Editing an antibody Fv against a Frigoribacterium OB domain

The target was an OB domain-containing protein from Frigoribacterium, and the sequence used may be just one domain of it.

Target sequence: MKNTITTITGTVTTVPTLTTARLVEFVVVDDRGAEFAVRAWSDVVTDAVRVGSTVTVSGTEGWVIPGRSWRREPSRTIVQAYSVDAEALLLAA

Starting Fv, heavy and light variable domains: VH: EVQLVESGGGLVQPGGSLRLSCAASGFTISNGWMDWVRQAPGKGLEWVADVLPKTGTTIYNQRFKGRFTLSVDRSKNTLYLQMNSLRAEDTAVYYCARVSRPVFQMAYWGQGTLVTVSS VL: DIQMTQSPSSLSASVGDRVTITCKASQDVYGGLAWYQQKPGKAPKLLIYSGYNLATGVPSRFSGSGSGTDFTLTISSLQPEDFATYYCQQSEGDPWTFGQGTKVEIK

A model of the two together, with the target as the first chain:
């Protein structure tokens, strides 16, 4: 059983989408190419979290959504996030 | 210490109305989801509704067909449940609960207030 | 609505026994699964969140397991203070729903 907090950093690659009135889902890809399906309450996901954002996600990790190689779909680890922090715009130009 | 104290329960006739209060202390209610859950005598738990006070987002269990309305007074740190057109099957202990962000579940509960709907 | 079915509805066990309670969801609830303990006259108490994680202050004899639609609460060595009613609850879909409860009696 996991009681550990997992922290990941990566790029948001799908549009954060409300799947219920309170649950937001999006995919984060880390610097090694691992895909994480982030599931978070809407109150922790700010407007700064958008496709292309670099985010740090803290949550619990446990479930894997199997990939479908015949559709070129990679496996995804689910992260139930309690915190999603978008990096400040370091290169605002 | 987080505390939730429900009040406003009592005896009411069918068709009547009642307003329940949930006074919160030890945290600011606007910072997370607040819930009502009820339990009829000798029965299981039934989720009623919740609200995210910061945005006003409110989600109701459709079983209550708009008879129940949540509201929040942020200045009093208090959640309300307005219950109208009450029926005998609404007889229950009503609990107020707070969702904790690290757990995504109702981690803090009040001790409940009893509503009895009887002719 | 996502229906949550607990099994068994009640059980009797001795101190020291391993107790297993199951919960089945009518559709995938992923990590939106919790377990609560309720003693007579008291509010429910959160035991397990996200299917497996112990809430603060919960003894390590409690554990959660399962995946998708089938979840289990286990008490590895039942203690006298564990006699209570246990509920599973899903928070994946609205409305949130509870199982019907499992009453654990110690004999």
């Amino acid at each position: 059983m996991k009681n550990t907090i997992t922290t990941i950093t990566g790029t948001v690659t799908t549009v954060p989408t409300l799947t219920t009135a309170r649950l937001v889902e999006f995919v984060v890809v880390d610097d090694r190419g691992a895909e994480f399906a982030v599931r978070a309450w809407s109150d922790v996901v700010t407007d700064a979290v958008r496709v292309g954002s670099t985010v740090t996600v803290s949550g619990t990790e446990g479930w894997v959504i199997p990939g479908r190689s015949w559709r070129r779909e990679p496996s995804r680890t689910i992260v139930q996030a309690y915190s999603v922090d978008a990096e400040a715009l370091l290169l605002a130009a | 210490e987080v505390q939730l104290v429900e009040s406003g329960g009592g005896l009411v006739q069918p068709g009547g109305s009642l307003r329940l209060s949930c006074a919160a202390s030890g945290f600011t209610i606007s910072n997370g989801w607040m819930d009502w859950v009820r339990q009829a005598p000798g029965k299981g738990l039934e989720w009623v509704a919740d609200v995210l006070p910061k945005t006003g987002t409110t989600i109701y269990n459709q079983r209550f067909k708009g008879r129940f309305t949540l509201s929040v007074d942020r200045s009093k740190n208090t959640l309300y449940l307005q219950m109208n057109s009450l029926r005998a099957e609404d007889t229950a202990v009503y609990y107020c609960a707070r969702v904790s962000r690290p757990v995504f579940q109702m981690a803090y509960w009040g001790q409940g207030t009893l509503v009895t709907v009887s002719s | 609505d996502i229906q949550m079915t607990q099994s068994p509805s009640s059980l009797s066990a001795s101190v020291g026994d391993r107790v297993t309670i199951t919960c089945k969801a009518s559709q995938d609830v992923y990590g939106g699964l919790a377990w609560y303990q309720q003693k007579p006259g008291k509010a429910p108490k959160l035991l397990i969140y996200s299917g497996y994680n112990l809430a603060t202050g919960v003894p390590s004899r409690f554990s959660g397991s399962g995946s998708g639609t089938d979840f289990t609460l286990t008490i590895s060595s039942l203690q006298p203070e564990d006699f209570a009613t246990y509920y599973c609850q899903q928070s994946e879909g609205d409305p949130w729903t509870f199982g019907q409860g499992t009453k654990v009696e110690i004999k």

The site lay mostly on β-strands, which supplied I5, T20, L23, R39, W41, T60 to W63, I65, I78 and Q80 to Y82. Loops added K2 to T4, A21 and R22, and D43 and V44 were helical. Target residues carry no prefix here, while H: and L: mark the binder's heavy and light chains, each numbered sequentially rather than by an antibody scheme.

All structures and outcomes below were computed, and none was tested by experiment. Each variant was built on the best design so far, called the template, and compared with it. The first template was the starting Fv, which could not be placed on the target with confidence.

1. H:L52→Y + L:W96→L, in CDR-H2 and CDR-L3, underperformed the template in silico. The heavy chain gained an aromatic ring and the light chain lost one. Neither design had a dependable pose, so no contacts could explain the drop or assign it to either edit.

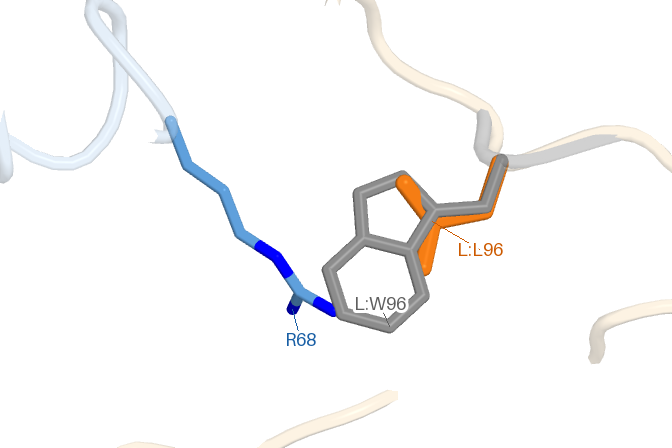
L:W96→L near target R68, with the old binder laid onto the new pose; in the close-ups the old side chain is gray, the new one orange and target residues blue. These views use one predicted model apiece and draw its polar contacts as dashes; the discussion ignores those that don't recur across predictions.

2. H:R101→V, in CDR-H3, lowered predicted affinity. A long, flexible, positively charged side chain became a short, branched hydrophobic one. The position of the Fv remained uncertain, leaving no particular interaction to account for the loss.

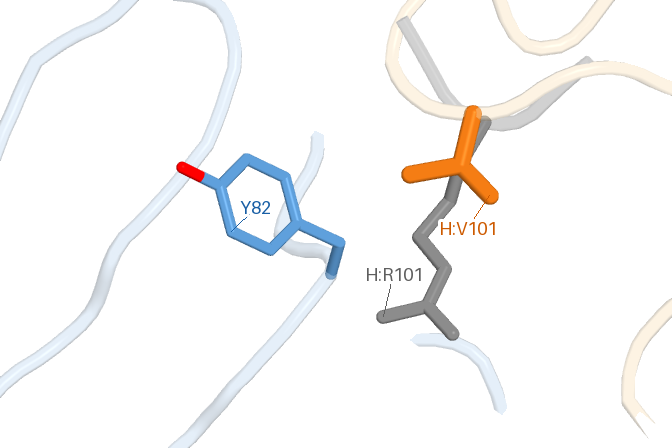
H:R101→V near target Y82, with the old binder laid onto the new pose.

3. With L:G31→Y + L:G32→T + L:D94→N, predicted affinity was lower. Two CDR-L1 glycines acquired side chains, which generally restricts a loop's backbone, and CDR-L3 lost a negative charge. No reliable binding mode emerged to show which change mattered.

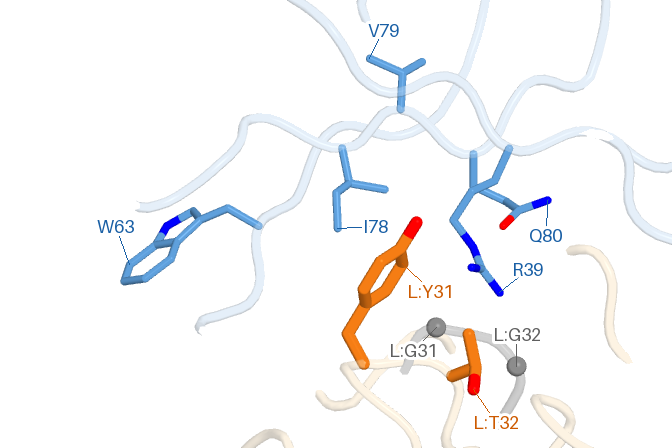
L:G31→Y + L:G32→T, shown with target R39, W63, I78, V79 and Q80.

4. H:R101→W, in CDR-H3, also underperformed in silico, again without a trustworthy pose. Both a small and a large hydrophobic residue had now fallen short of arginine here. That suggested its charge or flexibility was useful, although no contact yet supported the idea.

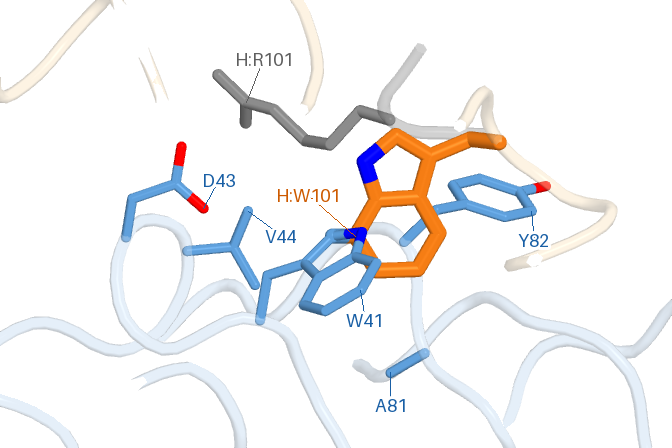
H:R101→W, shown with target W41, D43, V44, A81 and Y82.

5. L:Y52→F + L:E92→D outperformed the template in silico, and a confident pose appeared for the first time. In CDR-L2, L:F52 packed against target G62 and W63, while in CDR-L3, L:D92 formed a salt bridge with target R39. Both edits were small, removing a hydroxyl and a methylene respectively. A plain phenyl ring plausibly suited the flat surface of a glycine and a tryptophan, and the shorter acid may have met the arginine at a better distance. Their contributions could not be separated, and both were carried into the new template.

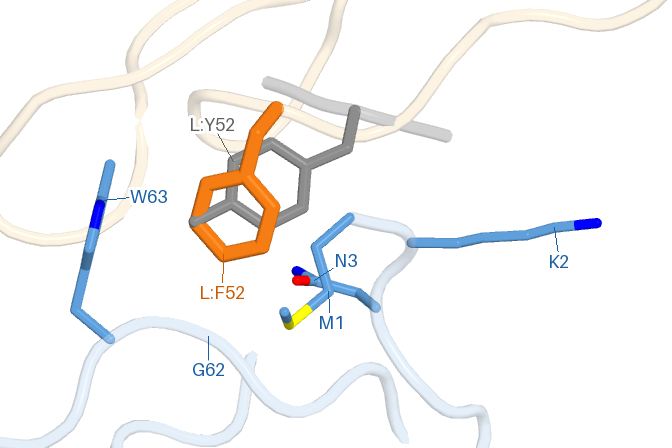
L:Y52→F, shown with target M1, K2, N3, G62 and W63.

6. Predicted affinity fell with H:F104→Y + L:Y30→R + L:S50→A, and the pose became uncertain again. In the template, H:F104 of CDR-H3 had rested against W41, A81 and Y82, and L:Y30 of CDR-L1 against I65 and I78. L:S50 of CDR-L2 had only grazed W63 and Q80. Adding a hydroxyl to the first patch or a charge beside the two isoleucines could have spoiled hydrophobic packing, but no edit was tested alone.

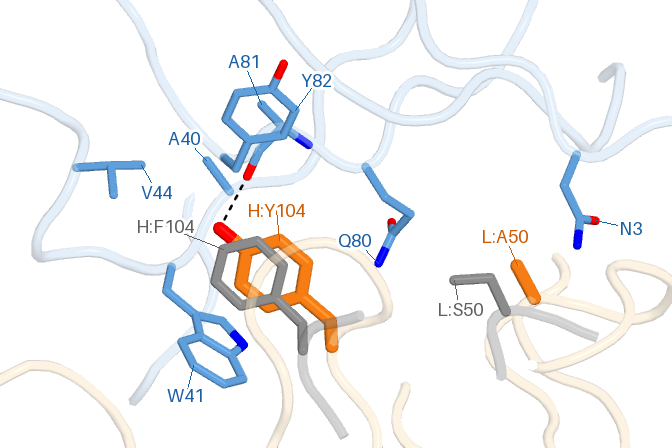
H:F104→Y + L:S50→A, shown with target N3, W41, Q80, A81 and Y82.

7. H:G56→L + H:V99→I + H:Q105→E raised predicted affinity. Only H:99, in CDR-H3, touched the target consistently, lying against W41 both as valine and as isoleucine. The extra carbon may have fitted the indole more closely. H:56 in CDR-H2 and H:105 in CDR-H3 made no lasting contact before or after, though an indirect effect on the loops was possible. Elsewhere, the backbone of L:L54 gained a hydrogen bond to N3. All three edits entered the template, with the credit unresolved.

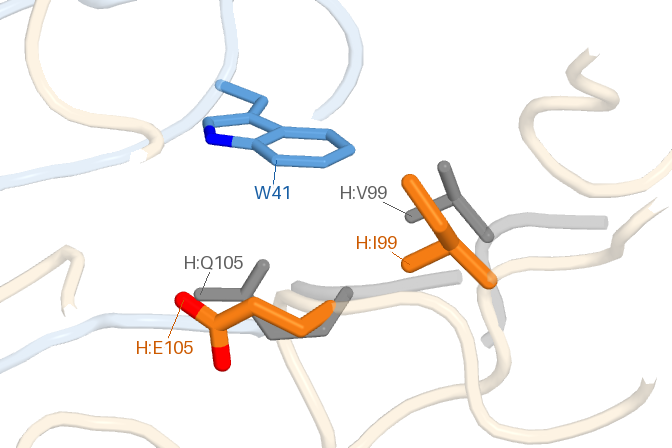
H:V99→I + H:Q105→E, shown with target W41.

8. L:Y30→F + L:D92→K left predicted affinity about the same, although the pose shifted. Aspartate at L:92 had paired with R39. Lysine instead formed a salt bridge with E25, packed against E25 and T19, and hydrogen-bonded to T19 through its backbone. L:F30 kept I65, left I78 and reached E25, A37 and R39.

The heavy chain's contacts moved too. H:R101 gained W41 and H:F104 gained L23 and R39, while H:R101 and H:P102 lost Y82 and H:L52 lost D43. The charge reversal was apparently tolerated because the target offered an acidic partner nearby, so one set of contacts replaced another. The template was kept.

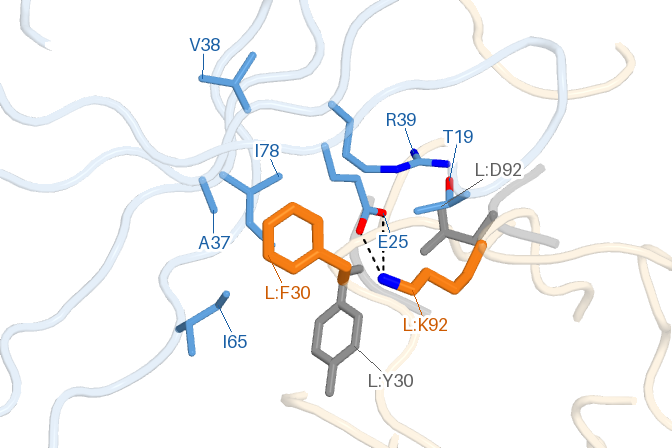
L:Y30→F + L:D92→K, shown with target T19, E25, A37, R39, I65 and I78.

9. For L:Y49→K + L:L54→M + L:D94→Y, predicted affinity was far lower, and no dependable pose remained. L:D94 in CDR-L3 had made a salt bridge with R22 and a hydrogen bond to the A21 backbone. Tyrosine cannot supply that charge, making this edit a plausible cause. However, the framework residue L:Y49 had lightly touched T60, and L:L54 in CDR-L2 had bonded to N3 through its backbone, so those changes could also have contributed.

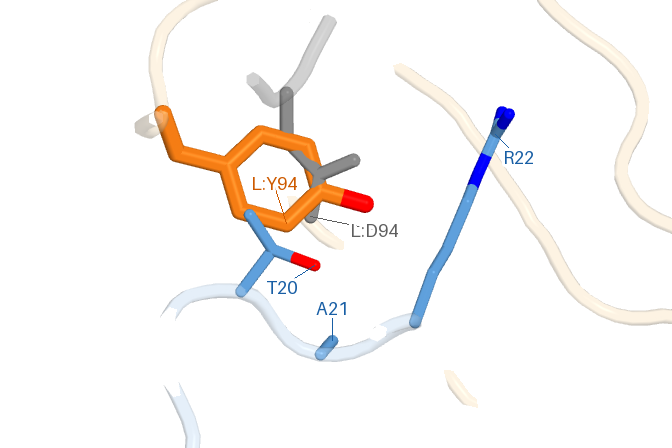
L:D94→Y, shown with target T20, A21 and R22.

10. L:D94→E performed on a par with the template in silico. Glutamate preserved both the R22 salt bridge and the hydrogen bond to the A21 backbone. It also added a hydrogen bond to T20 and packing against A21, with no net benefit, perhaps because a longer side chain costs more to hold still. Either acid seemed to serve here, and aspartate stayed.

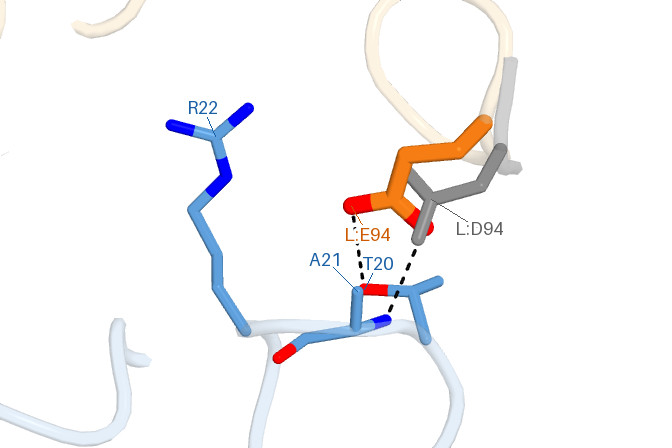
L:D94→E, shown with target T20, A21 and R22.

11. H:I59→L + H:F104→N underperformed in silico. In CDR-H2, isoleucine had packed against both A21 and R22, whereas leucine reached only A21. H:F104 had covered W41, Q80, A81 and Y82, and asparagine exchanged all that packing for a hydrogen bond to the A81 backbone. The light chain gained a backbone hydrogen bond from L:G31 to Q80 and packing of L:Y49 against T60, but these did not compensate. Losing the ring seemed the likelier cause, though the two edits were not separated.

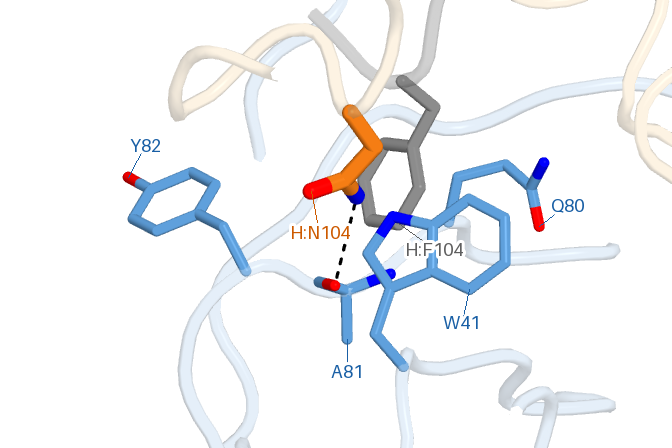
H:F104→N, shown with target W41, Q80, A81 and Y82.

12. Predicted affinity was much lower with H:L52→D + H:I99→L + L:D92→Y, and the Fv could no longer be placed reliably. H:L52 had lain against D43, so aspartate there risked bringing like charges together. Leucine at H:99 altered the branching of the side chain facing W41, and tyrosine at L:92 removed the charge that had paired with R39. Any of these might have hurt, although variant 8 had shown that the R39 salt bridge was replaceable when another formed.

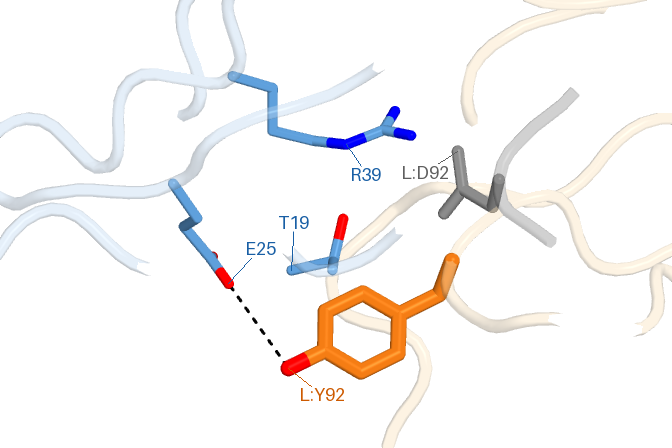
L:D92→Y, shown with target T19, E25 and R39.

13. H:D50→Q + H:I99→V + L:D94→P underperformed by a wide margin in silico and left the pose unresolved. H:D50 in CDR-H2 and L:D94 had each formed a salt bridge with R22, so this variant removed that arginine's partners on both chains. Proline could also have distorted CDR-L3. Valine at H:99 had supported a confident pose in variant 5, which pointed toward the other two edits as the main cause.

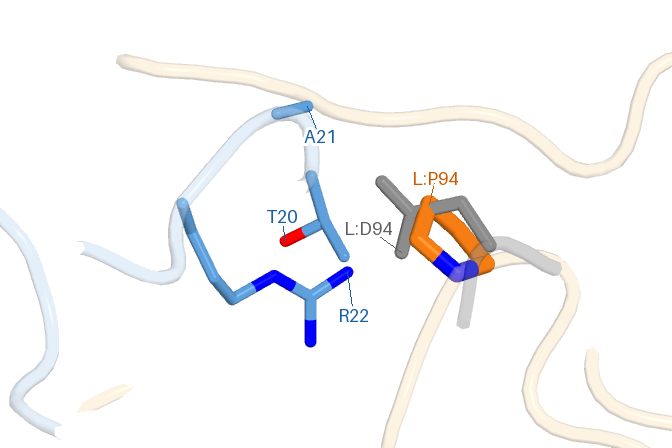
L:D94→P with target T20, A21 and R22, the variant laid onto the earlier design's pose.

14. L:Y49→S, in the framework just before CDR-L2, gave lower predicted affinity. Tyrosine had only brushed T60, and serine made no consistent contact. The effects spread further: H:F104 lost Y82 while gaining L23, L:Y30 lost I78, and L:D94 lost its hydrogen bond to the A21 backbone. The tyrosine probably helped position the surrounding loops, so its slight direct contact understated its role.

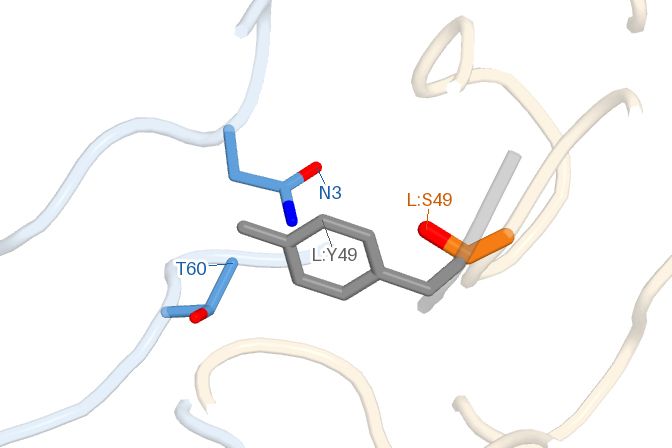
L:Y49→S, shown with target N3 and T60.

15. With H:P102→I, in CDR-H3, predicted affinity was far higher. Proline had packed against I5 and Y82, whereas isoleucine kept only Y82, so the edited residue's own contacts did not explain the gain. H:R101 now packed against W41 and hydrogen-bonded to it through its backbone, and H:W33 gained packing against A21. In exchange, H:R101 left Y82, H:L52 left D43 and L:Y30 left I78. Removing the proline ring frees the backbone and restores an amide hydrogen, which may have let the loop settle against W41. This variant became the template.

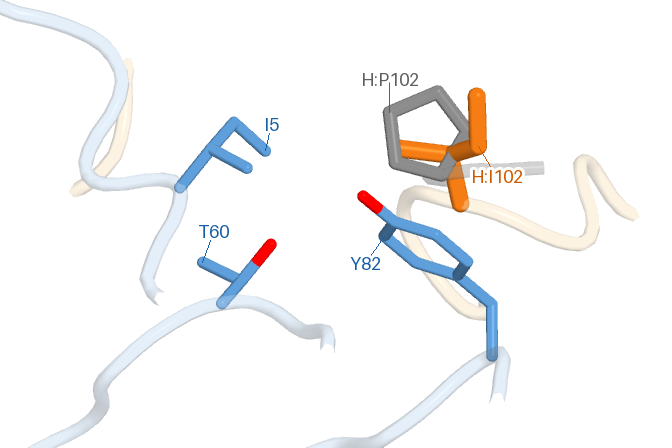
H:P102→I, shown with target I5, T60 and Y82.

16. H:I29→F, in CDR-H1, made no appreciable difference to predicted affinity. Neither side chain had a persistent contact with the target, consistent with a hydrophobic swap outside the interface. The edit was not carried forward.

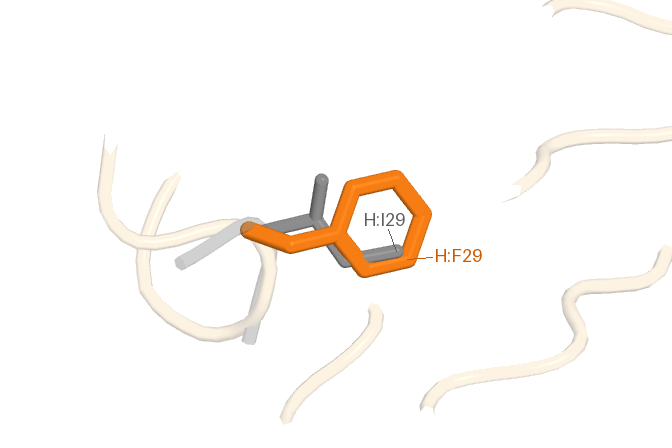
H:I29→F, with no target residue close enough to be drawn.

The best design overall was variant 15, which carried H:G56→L + H:V99→I + H:P102→I + H:Q105→E + L:Y52→F + L:E92→D. It far outperformed the starting Fv in silico, and its interface was predicted with moderate confidence.

Final sequence: VH: EVQLVESGGGLVQPGGSLRLSCAASGFTISNGWMDWVRQAPGKGLEWVADVLPKTLTTIYNQRFKGRFTLSVDRSKNTLYLQMNSLRAEDTAVYYCARISRIVFEMAYWGQGTLVTVSS VL: DIQMTQSPSSLSASVGDRVTITCKASQDVYGGLAWYQQKPGKAPKLLIYSGFNLATGVPSRFSGSGSGTDFTLTISSLQPEDFATYYCQQSDGDPWTFGQGTKVEIK

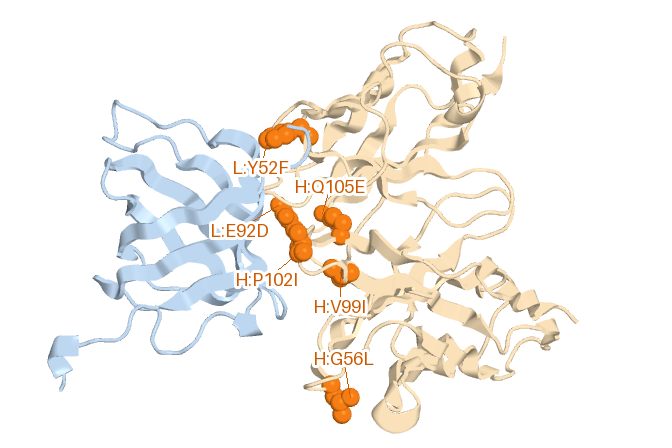
The whole final complex, with the target in pale blue, the binder in pale orange and side chains that differ from the start as orange spheres.

Against this target, the predictions favored hydrophobic cover for W41 and Y82. H:W33, H:I99, H:R101 and H:F104 surrounded W41, with the phenylalanine also reaching L23, Q80, A81 and Y82. Isoleucine at H:102 lay against Y82 and was the only edit shown to help by itself. Arginine at H:101 also formed a salt bridge with D43, a role neither valine nor tryptophan could fill.

The modelled light chain gathered L:V29, L:L33, L:F52, L:S67 and L:F71 around W63 and set the L:Y30 ring against I65. Hydrogen bonds ran from L:S50 and the L:G31 backbone to Q80, and from L:N53 to the T4 and E61 backbones. The predictions also favored acids facing the target's arginines: H:D50 and either aspartate or glutamate at L:94 for R22, flanked by H:W33, H:I59 and L:W96, and L:D92 for R39. Lysine at L:92 was a comparable alternative alongside L:F30, in a shifted pose.

The predictions argued against proline at H:102, hydrophobic replacements for H:R101 and shrinking L:Y49 to serine. Less certainly, because those edits came in groups, they also disfavored removing the acids around R22, adding polarity at H:104 and placing a charge at L:30.